Designing a minibinder against peptide deformylase

The binder covers a surface of peptide deformylase from Gammaproteobacteria that is built around a helix, with strands and loops on either side. Hydrophobic side chains there offer places to pack, while acidic residues and exposed backbone offer polar partners.

The target sequence is: MLLNPHITTTSEEMVCGTEGCLSIPDYYADVERYSAITVSALDRESRSIQLEADGFLAIALQHEIDHLNGVLFIDHLSPLKRNIALRKAKRIKRAQYQDWVR

The starting binder, a helical protein of 77 residues, is: SDPYRLFFRLLGRIFRGTPAFPMLVEFVRLYRRGRSREEITRILIRVGKRQGISEKESRRITREFFSSMEQLMRFMQ

Here is the predicted structure of the unmutated complex.
């Protein structure tokens, strides 16, 4: 398990990919992410670990780190798309507590 | 910990609700059973086609699944 994960380096190249999330059922959009990253974190024994990732793993780690920091994938959308997603998310805000405590 | 479960959890967060999610489910199932890259690729192309994903894109997605799983397994050694 990774504790306090954070991105220390990013590639210059970005890729665009379709993403969904449990917080907004039946909604997915194209999101731009760094194609490669380095993540620093602590293990369960508080030892420093570092992992380099690219491709889908890099995208997934960026998504996970955003989620931990309270950044929703809708924050990467245009203002119009963000407003549409927020209207769908009213029920999801109550469900975020359940996902968070899992 | 179990790398297959972790892989599914991480990638599931970005793919759930998208047309590629059934491909992710099948990838994990076949990979942990030790199926060959060639067999997994053939099956995922058929799964992707049912979801409206082209063969070219399904091959790309499958390559990315393999690469990401290999990266994750290397980190967990």
């Amino acid at each position: 398990m990774l504790l306090n994960p954070h991105i220390t380096t990013t590639s210059e190249e970005m890729v665009c990919g379709t993403e969904g999330c449990l917080s907004i059922p039946d909604y997915y959009a194209d999101v731009e992410r760094y194609s490669a990253i380095t993540v620093s974190a602590l293990d369960r024994e508080s030892r420093s670990i570092q992992l380099e990732a690219d491709g889908f793993l890099a995208i997934a780690l960026q998504h996970e780190i955003d989620h931990l920091n309270g950044v929703l994938f809708i924050d990467h959308l245009s203002p119009l798309k963000r407003n549409i997603a927020l209207r769908k998310a009213k029920r999801i805000k109550r469900a975020q507590y359940q996902d968070w405590v899992r | 910990s179990d790398p297959y479960r972790l892989f599914f959890r991480l990638l599931g967060r970005i793919f759930r609700g998208t047309p590629a999610f059934p491909m992710l489910v099948e990838f994990v199932r076949l990979y942990r059973r030790g199926r060959s890259r060639e067999e997994i690729t053939r099956i995922l192309i058929r799964v992707g086609k049912r979801q409206g994903i082209s063969e070219k894109e399904s091959r790309r997605i499958t390559r990315e699944f393999f690469s990401s799983m290999e990266q994750l397994m290397r980190f967990m050694q």

Every structure and every change in binding described here comes from computation, not from experiment.

At the start, binder helix 1 lays L10, L11, I14 and F15 along the target helix, and the following loop reaches target T18, L22 and Y28. Binder helix 4 covers target F56 and L57 and extends to the strand carrying target L51 and D54. Mutations are always in the binder, and each design is made from, and compared with, the best design so far.

R16M is predicted to be roughly neutral. Both arginine and methionine at this loop position rest against target L22, which suggests that the contact uses the long aliphatic part of the side chain more than its charge. The starting design is kept.

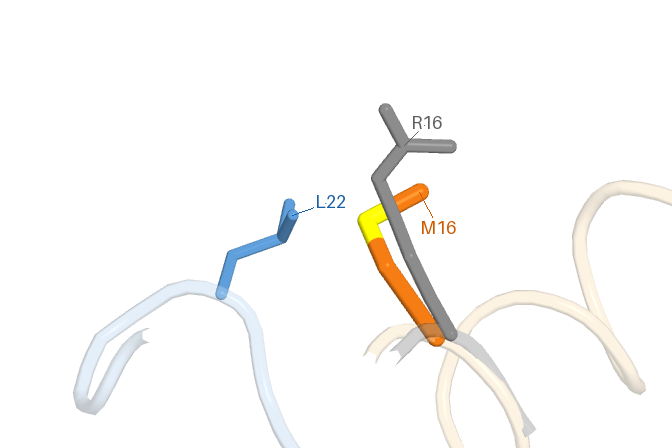
R16M beside target L22, with the old side chain in gray, the new one in orange and the target in blue. Dashes in these pictures mark polar contacts in a single prediction; a bond that most other predictions lack is treated as absent in the text.

Q71R+L72V, in helix 4, is predicted to be deleterious. Binder Q71 hydrogen bonds to both the backbone and the side chain of target D54. Arginine trades these bonds for one to the backbone of target E52 and a contact with target L51. Binder V72 meets target L57 more fully than leucine does, but binder S68 loses its packing there. Neither mutation can be blamed alone, and both are dropped.

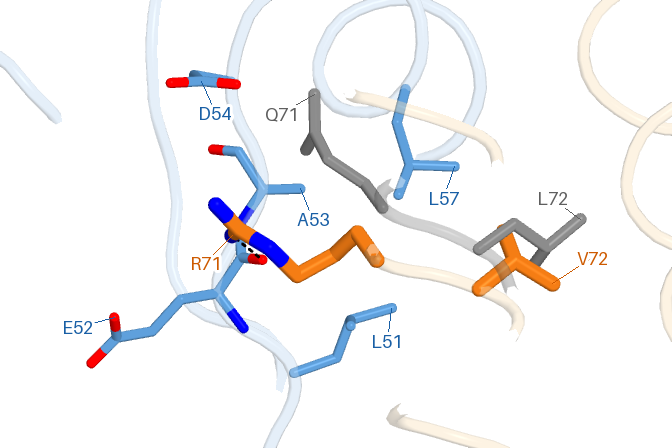
Q71R+L72V with target L51, E52, D54 and L57.

R13S+F75A is predicted to be beneficial. In helix 1, position 13 gives up a salt bridge with target E64 and gains a backbone hydrogen bond to target H63. In helix 4, alanine keeps only the contact with target L51, where phenylalanine also reaches target E52 and L57. Meanwhile binder L6 gains target L2, and binder L11 gains target L57 and A60. Smaller side chains may let helix 1 settle more closely, though the credit cannot be divided. This becomes the best design so far.

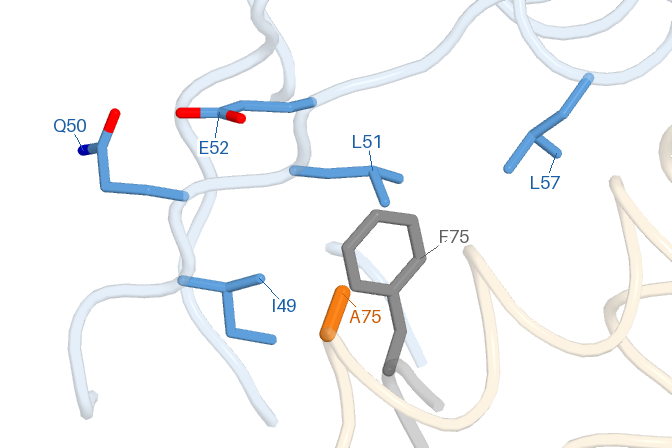
F75A with target L51, E52 and L57.

For Q71M, the predicted effect is about neutral. Methionine loses the hydrogen bonds to target D54 but lies against target A53, D54 and L57, so packing apparently can make up for the polar contacts. Glutamine stays.

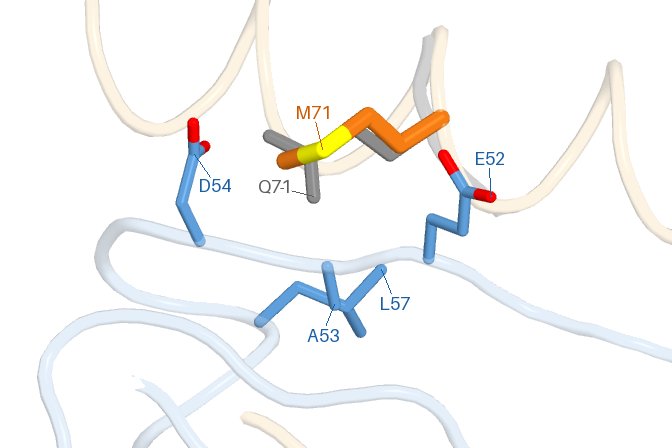
Q71M with target A53, D54 and L57.

S68W is predicted to be strongly deleterious. This helix 4 serine sits against target L57 and hydrogen bonds to its backbone. With tryptophan, the binder cannot be placed reliably on the target, so there are no new contacts to read. A likely explanation is that an indole ring has no room where the two chains come so close. Serine is retained.

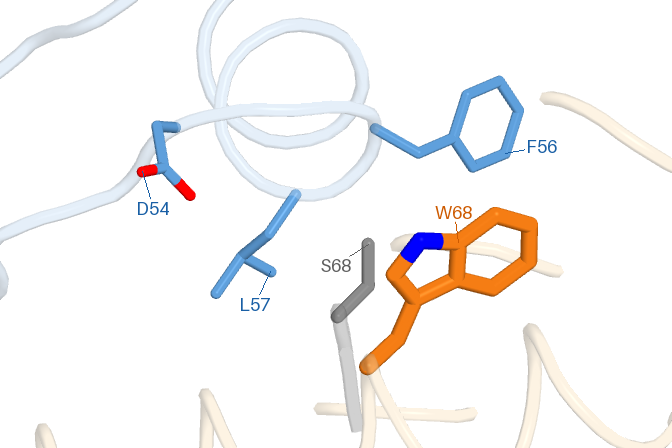
S68W with target D54, F56 and L57.

The prediction for D2V+S68F is deleterious. Binder position 2, in the N-terminal loop, has no lasting target contact with either residue. Phenylalanine at 68 touches target F56, L57 and A60, but the hydrogen bond is gone, binder L6 loses target L2, and binder L11 loses target L57 and A60. Although binder T18 gains a contact with target T18, the ring plausibly wedges helix 1 away. The pair is discarded.

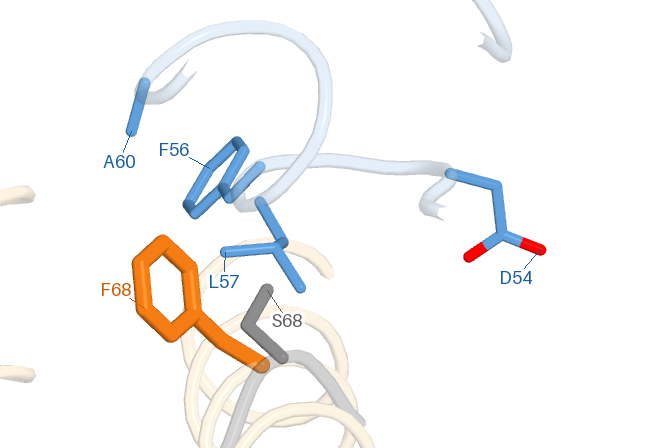
S68F with target F56, L57 and A60.

D2S is predicted to be essentially neutral. Serine only grazes target M1, where aspartate has no steady partner, so this end of the binder seems to contribute little. The mutation is not kept.

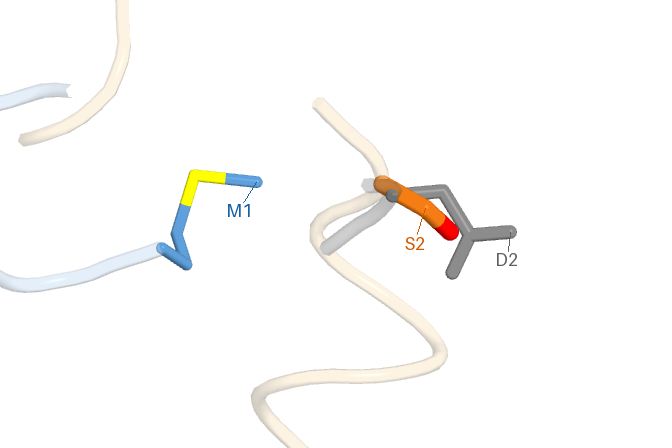
D2S near target M1.

Together, L10I+Q71V are predicted to be deleterious. In helix 1, binder L10 lies against target L61 and E64, whereas isoleucine contacts target A60 and L61. Valine at 71 still touches target L57 but loses the bonds to target D54, without the wider packing of methionine. A new hydrogen bond from binder S1 to the backbone of target M1 does not compensate. Both new residues are beta-branched, a shape that helices tend to disfavor, and either could be responsible. Neither is carried forward.

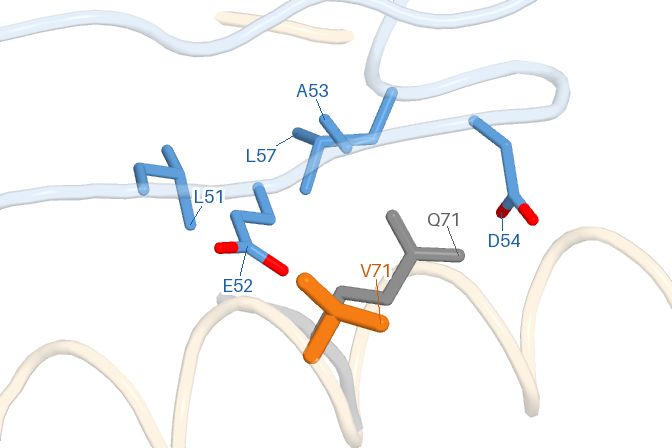
Q71V with target A53, D54 and L57.

L11H comes out close to neutral in the prediction. Histidine in this helix 1 position keeps target F56 and L57 but loses target A60, and binder L6 parts from target L2. The ring seems to cover enough of the hydrophobic patch to stand in for leucine, which nevertheless remains.

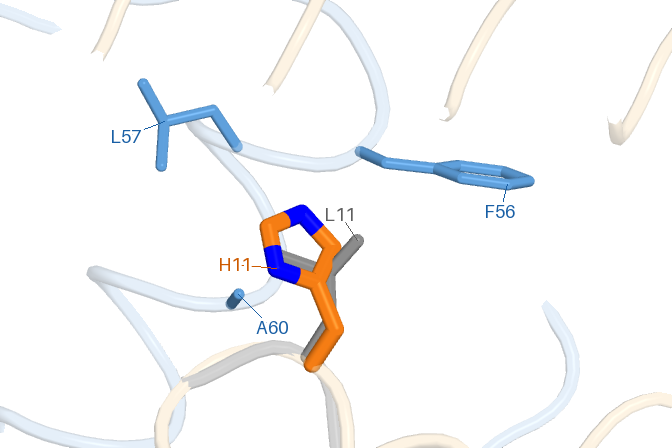
L11H with target F56, L57 and A60.

R9M+F15Q, both in helix 1, is predicted to be about neutral. Methionine removes the salt bridge from binder R9 to target E64, glutamine only brushes target F56 where phenylalanine packs against it, and binder L11 loses target A60. The contacts do not explain why these losses cost so little. The best design so far is unchanged.

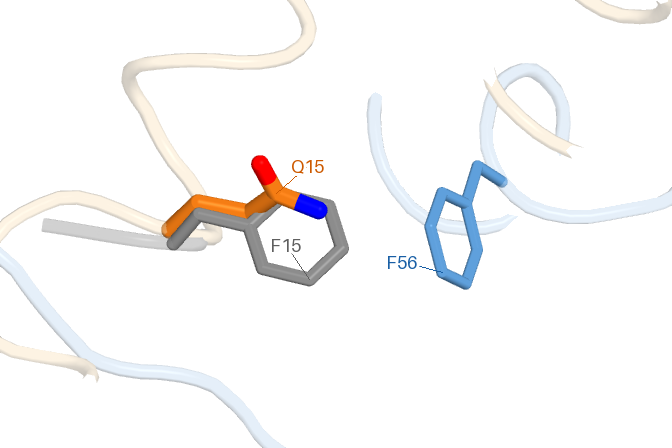
F15Q beside target F56.

A nearly neutral effect is predicted for L11I+I61A. Like histidine, isoleucine at 11 holds target F56 and L57 but not A60, and binder L6 again loses target L2. In helix 4, alanine at 61 still reaches target F56, which suggests that a large side chain is not essential there. The pair is set aside.

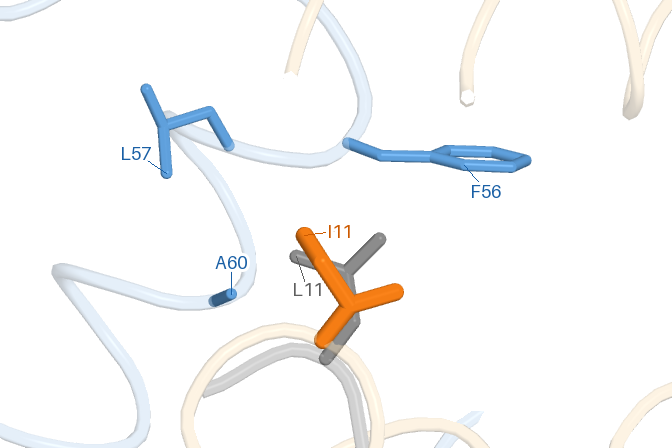
L11I with target F56, L57 and A60.

L10A is predicted to be deleterious. Leucine spans target L61 and E64, while alanine only skims target A60 and E64. Farther along, binder S13 loses its hydrogen bond to target H63, and binder P19 loses target Y28. Since this is a single mutation, it suggests that the leucine helps seat both helix 1 and the loop after it. Leucine stays.

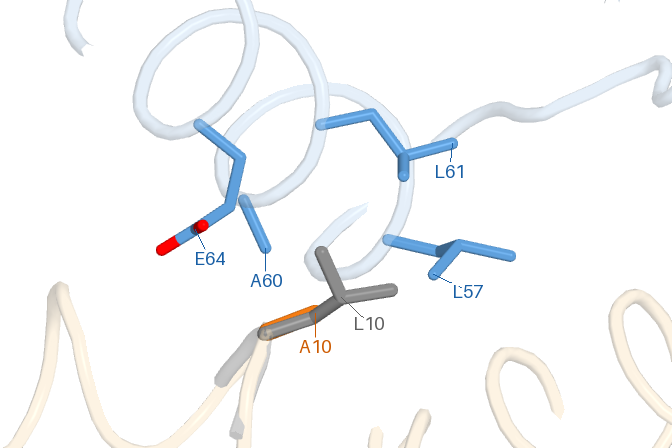
L10A with target A60, L61 and E64.

With F65M+S68A, in helix 4, the prediction is roughly neutral. Methionine takes over the contact with target F56. Alanine still sits against target L57, without the hydrogen bond, and binder L11 loses target L57 and A60. Set beside tryptophan and phenylalanine, this implies that small size matters more at position 68 than the hydroxyl does. Neither mutation is adopted.

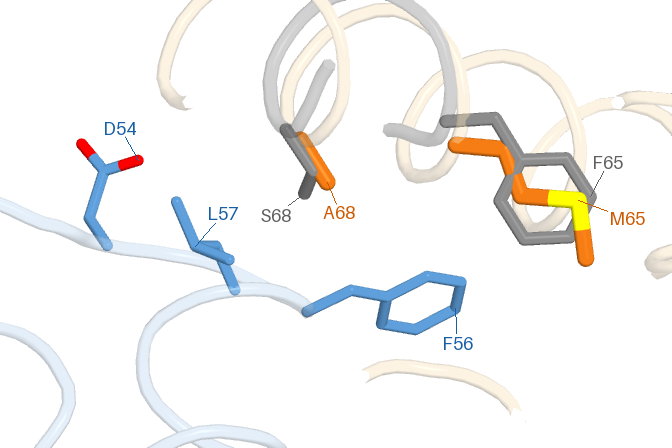
F65M+S68A with target D54, F56 and L57.

I14R is predicted to be more or less neutral. Near the end of helix 1, isoleucine touches target E19, I59, A60 and H63, and its backbone hydrogen bonds to that of target G20. Arginine keeps only target I59, while binder L11 loses some packing and binder S13 its bond to target H63. The contacts alone do not account for so mild a result. Arginine is not kept.

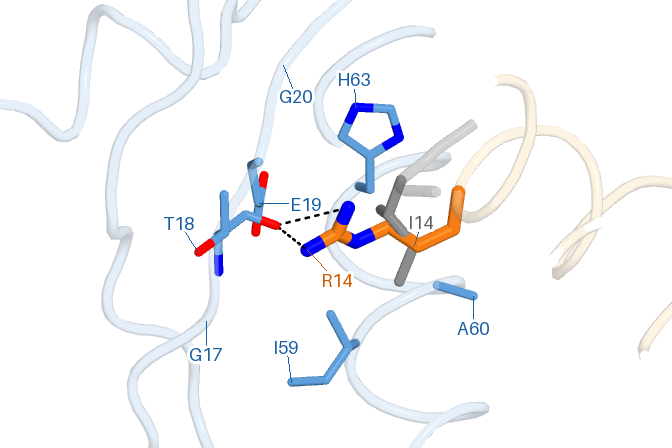
I14R with target E19, G20, I59, A60 and H63.

For I14A, the predicted effect is beneficial. Alanine gives up target E19 and I59 but, unlike arginine, preserves the backbone bond to target G20 and the contacts with target A60 and H63. In the adjoining loop, binder T18 now rests on target T18 and E19. A methyl group may be enough to fill this spot while letting the loop draw closer. I14A joins R13S+F75A in the best design so far.

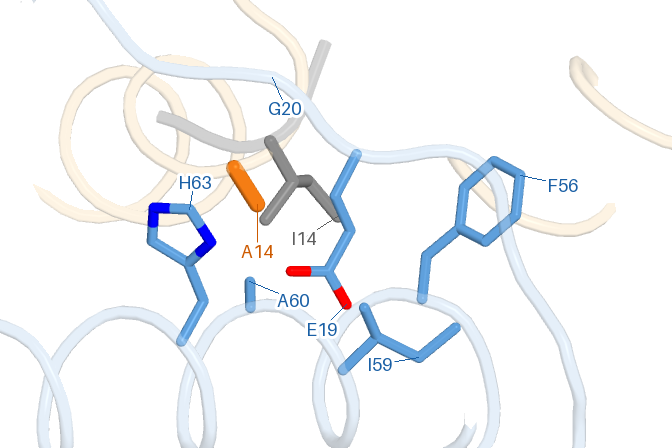
I14A with target E19, G20, I59, A60 and H63.

Y4I+A20I is predicted to be close to neutral. Binder position 4, in helix 1, has no stable target contact before or after. In helix 2, isoleucine at 20 just reaches target F56, where alanine has no steady contact, probably too light a touch to matter. Both are left behind.

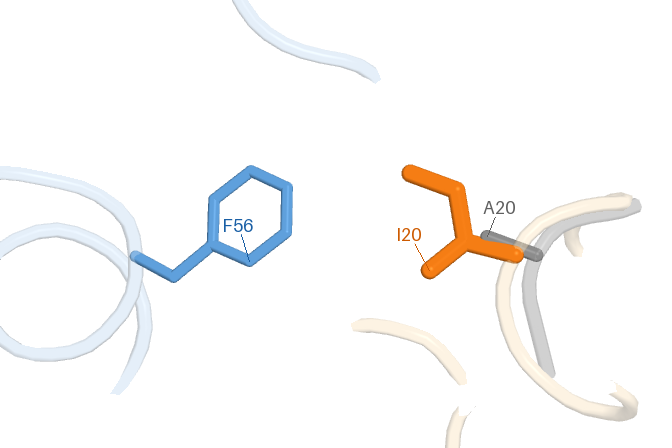
A20I near target F56.

On its own, Y4I is predicted to be about neutral as well. Neither side chain engages the target, as expected of a position outside the interface, and tyrosine stays.

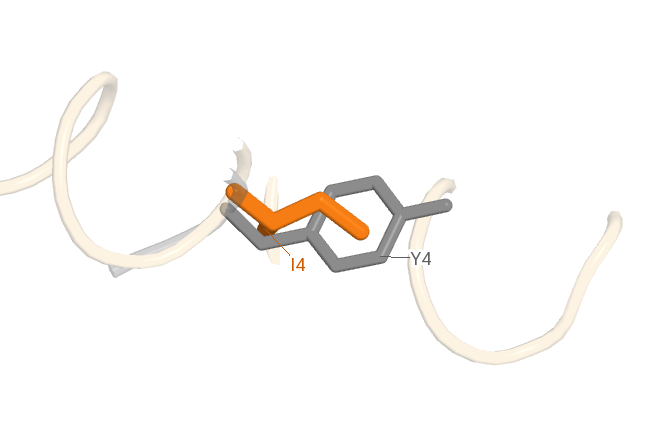
Y4I, with no target residue near enough to be drawn.

A14I+S67R is predicted to be deleterious. In helix 4, arginine forms a salt bridge with target D54, which serine hardly reaches, and binder Q71 gains target A53. Isoleucine recovers its earlier contacts, but binder T18 loses target T18 and E19, and binder R16 loses a backbone hydrogen bond with target C21. This mirrors I14A, so the added bulk at 14 probably displaces the loop, although the effect of S67R is not isolated. The pair is rejected.

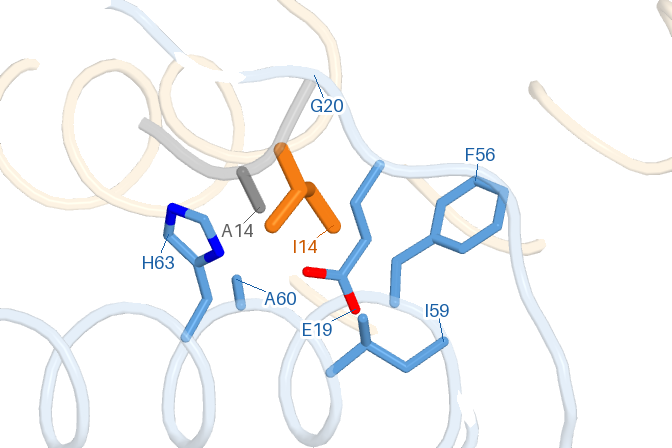
A14I with target E19, G20, I59, A60 and H63.

The best design overall carries R13S+I14A+F75A. It is predicted to bind far better than the starting design, and its interface is modelled with confidence.

Its sequence is: SDPYRLFFRLLGSAFRGTPAFPMLVEFVRLYRRGRSREEITRILIRVGKRQGISEKESRRITREFFSSMEQLMRAMQ

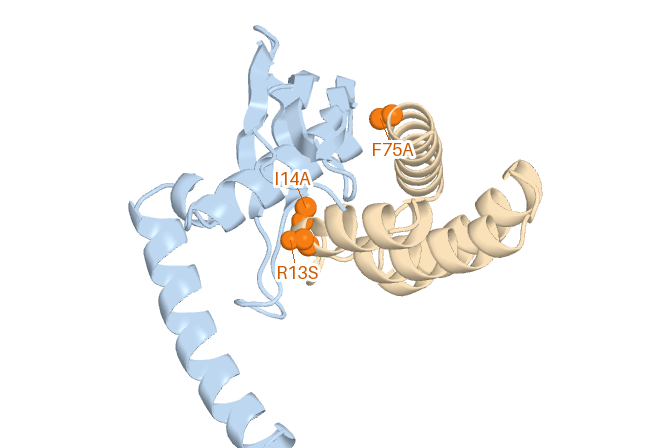
The final complex, with the target in pale blue, the binder in pale orange and the side chains changed by R13S+I14A+F75A as orange spheres.

Against this target, the predictions favor a binder that covers the helix with hydrophobic side chains and uses small ones where the backbones approach. Binder position 10 is best served by leucine, reaching target L61 and E64. Position 14 does best with alanine, which keeps the backbone bond to target G20 while the following loop meets target T18, E19, C21, L22 and Y28. Position 68 needs a small residue, such as serine or alanine, against target L57. Serine at 13 and alanine at 75 are favored as a pair.

Binder positions 11, 15, 61 and 65 surround target F56 and L57 and tolerate the substitutions tried, while binder E64, never varied, bonds to the backbone of target F56. Position 71 accepts glutamine or methionine, both of which reach target D54. The predictions argue against aromatic bulk at binder position 68, trimming position 10 to alanine and restoring isoleucine at 14, and less certainly against arginine or valine at 71. They give little reason to pursue salt bridges at the expense of a close fit.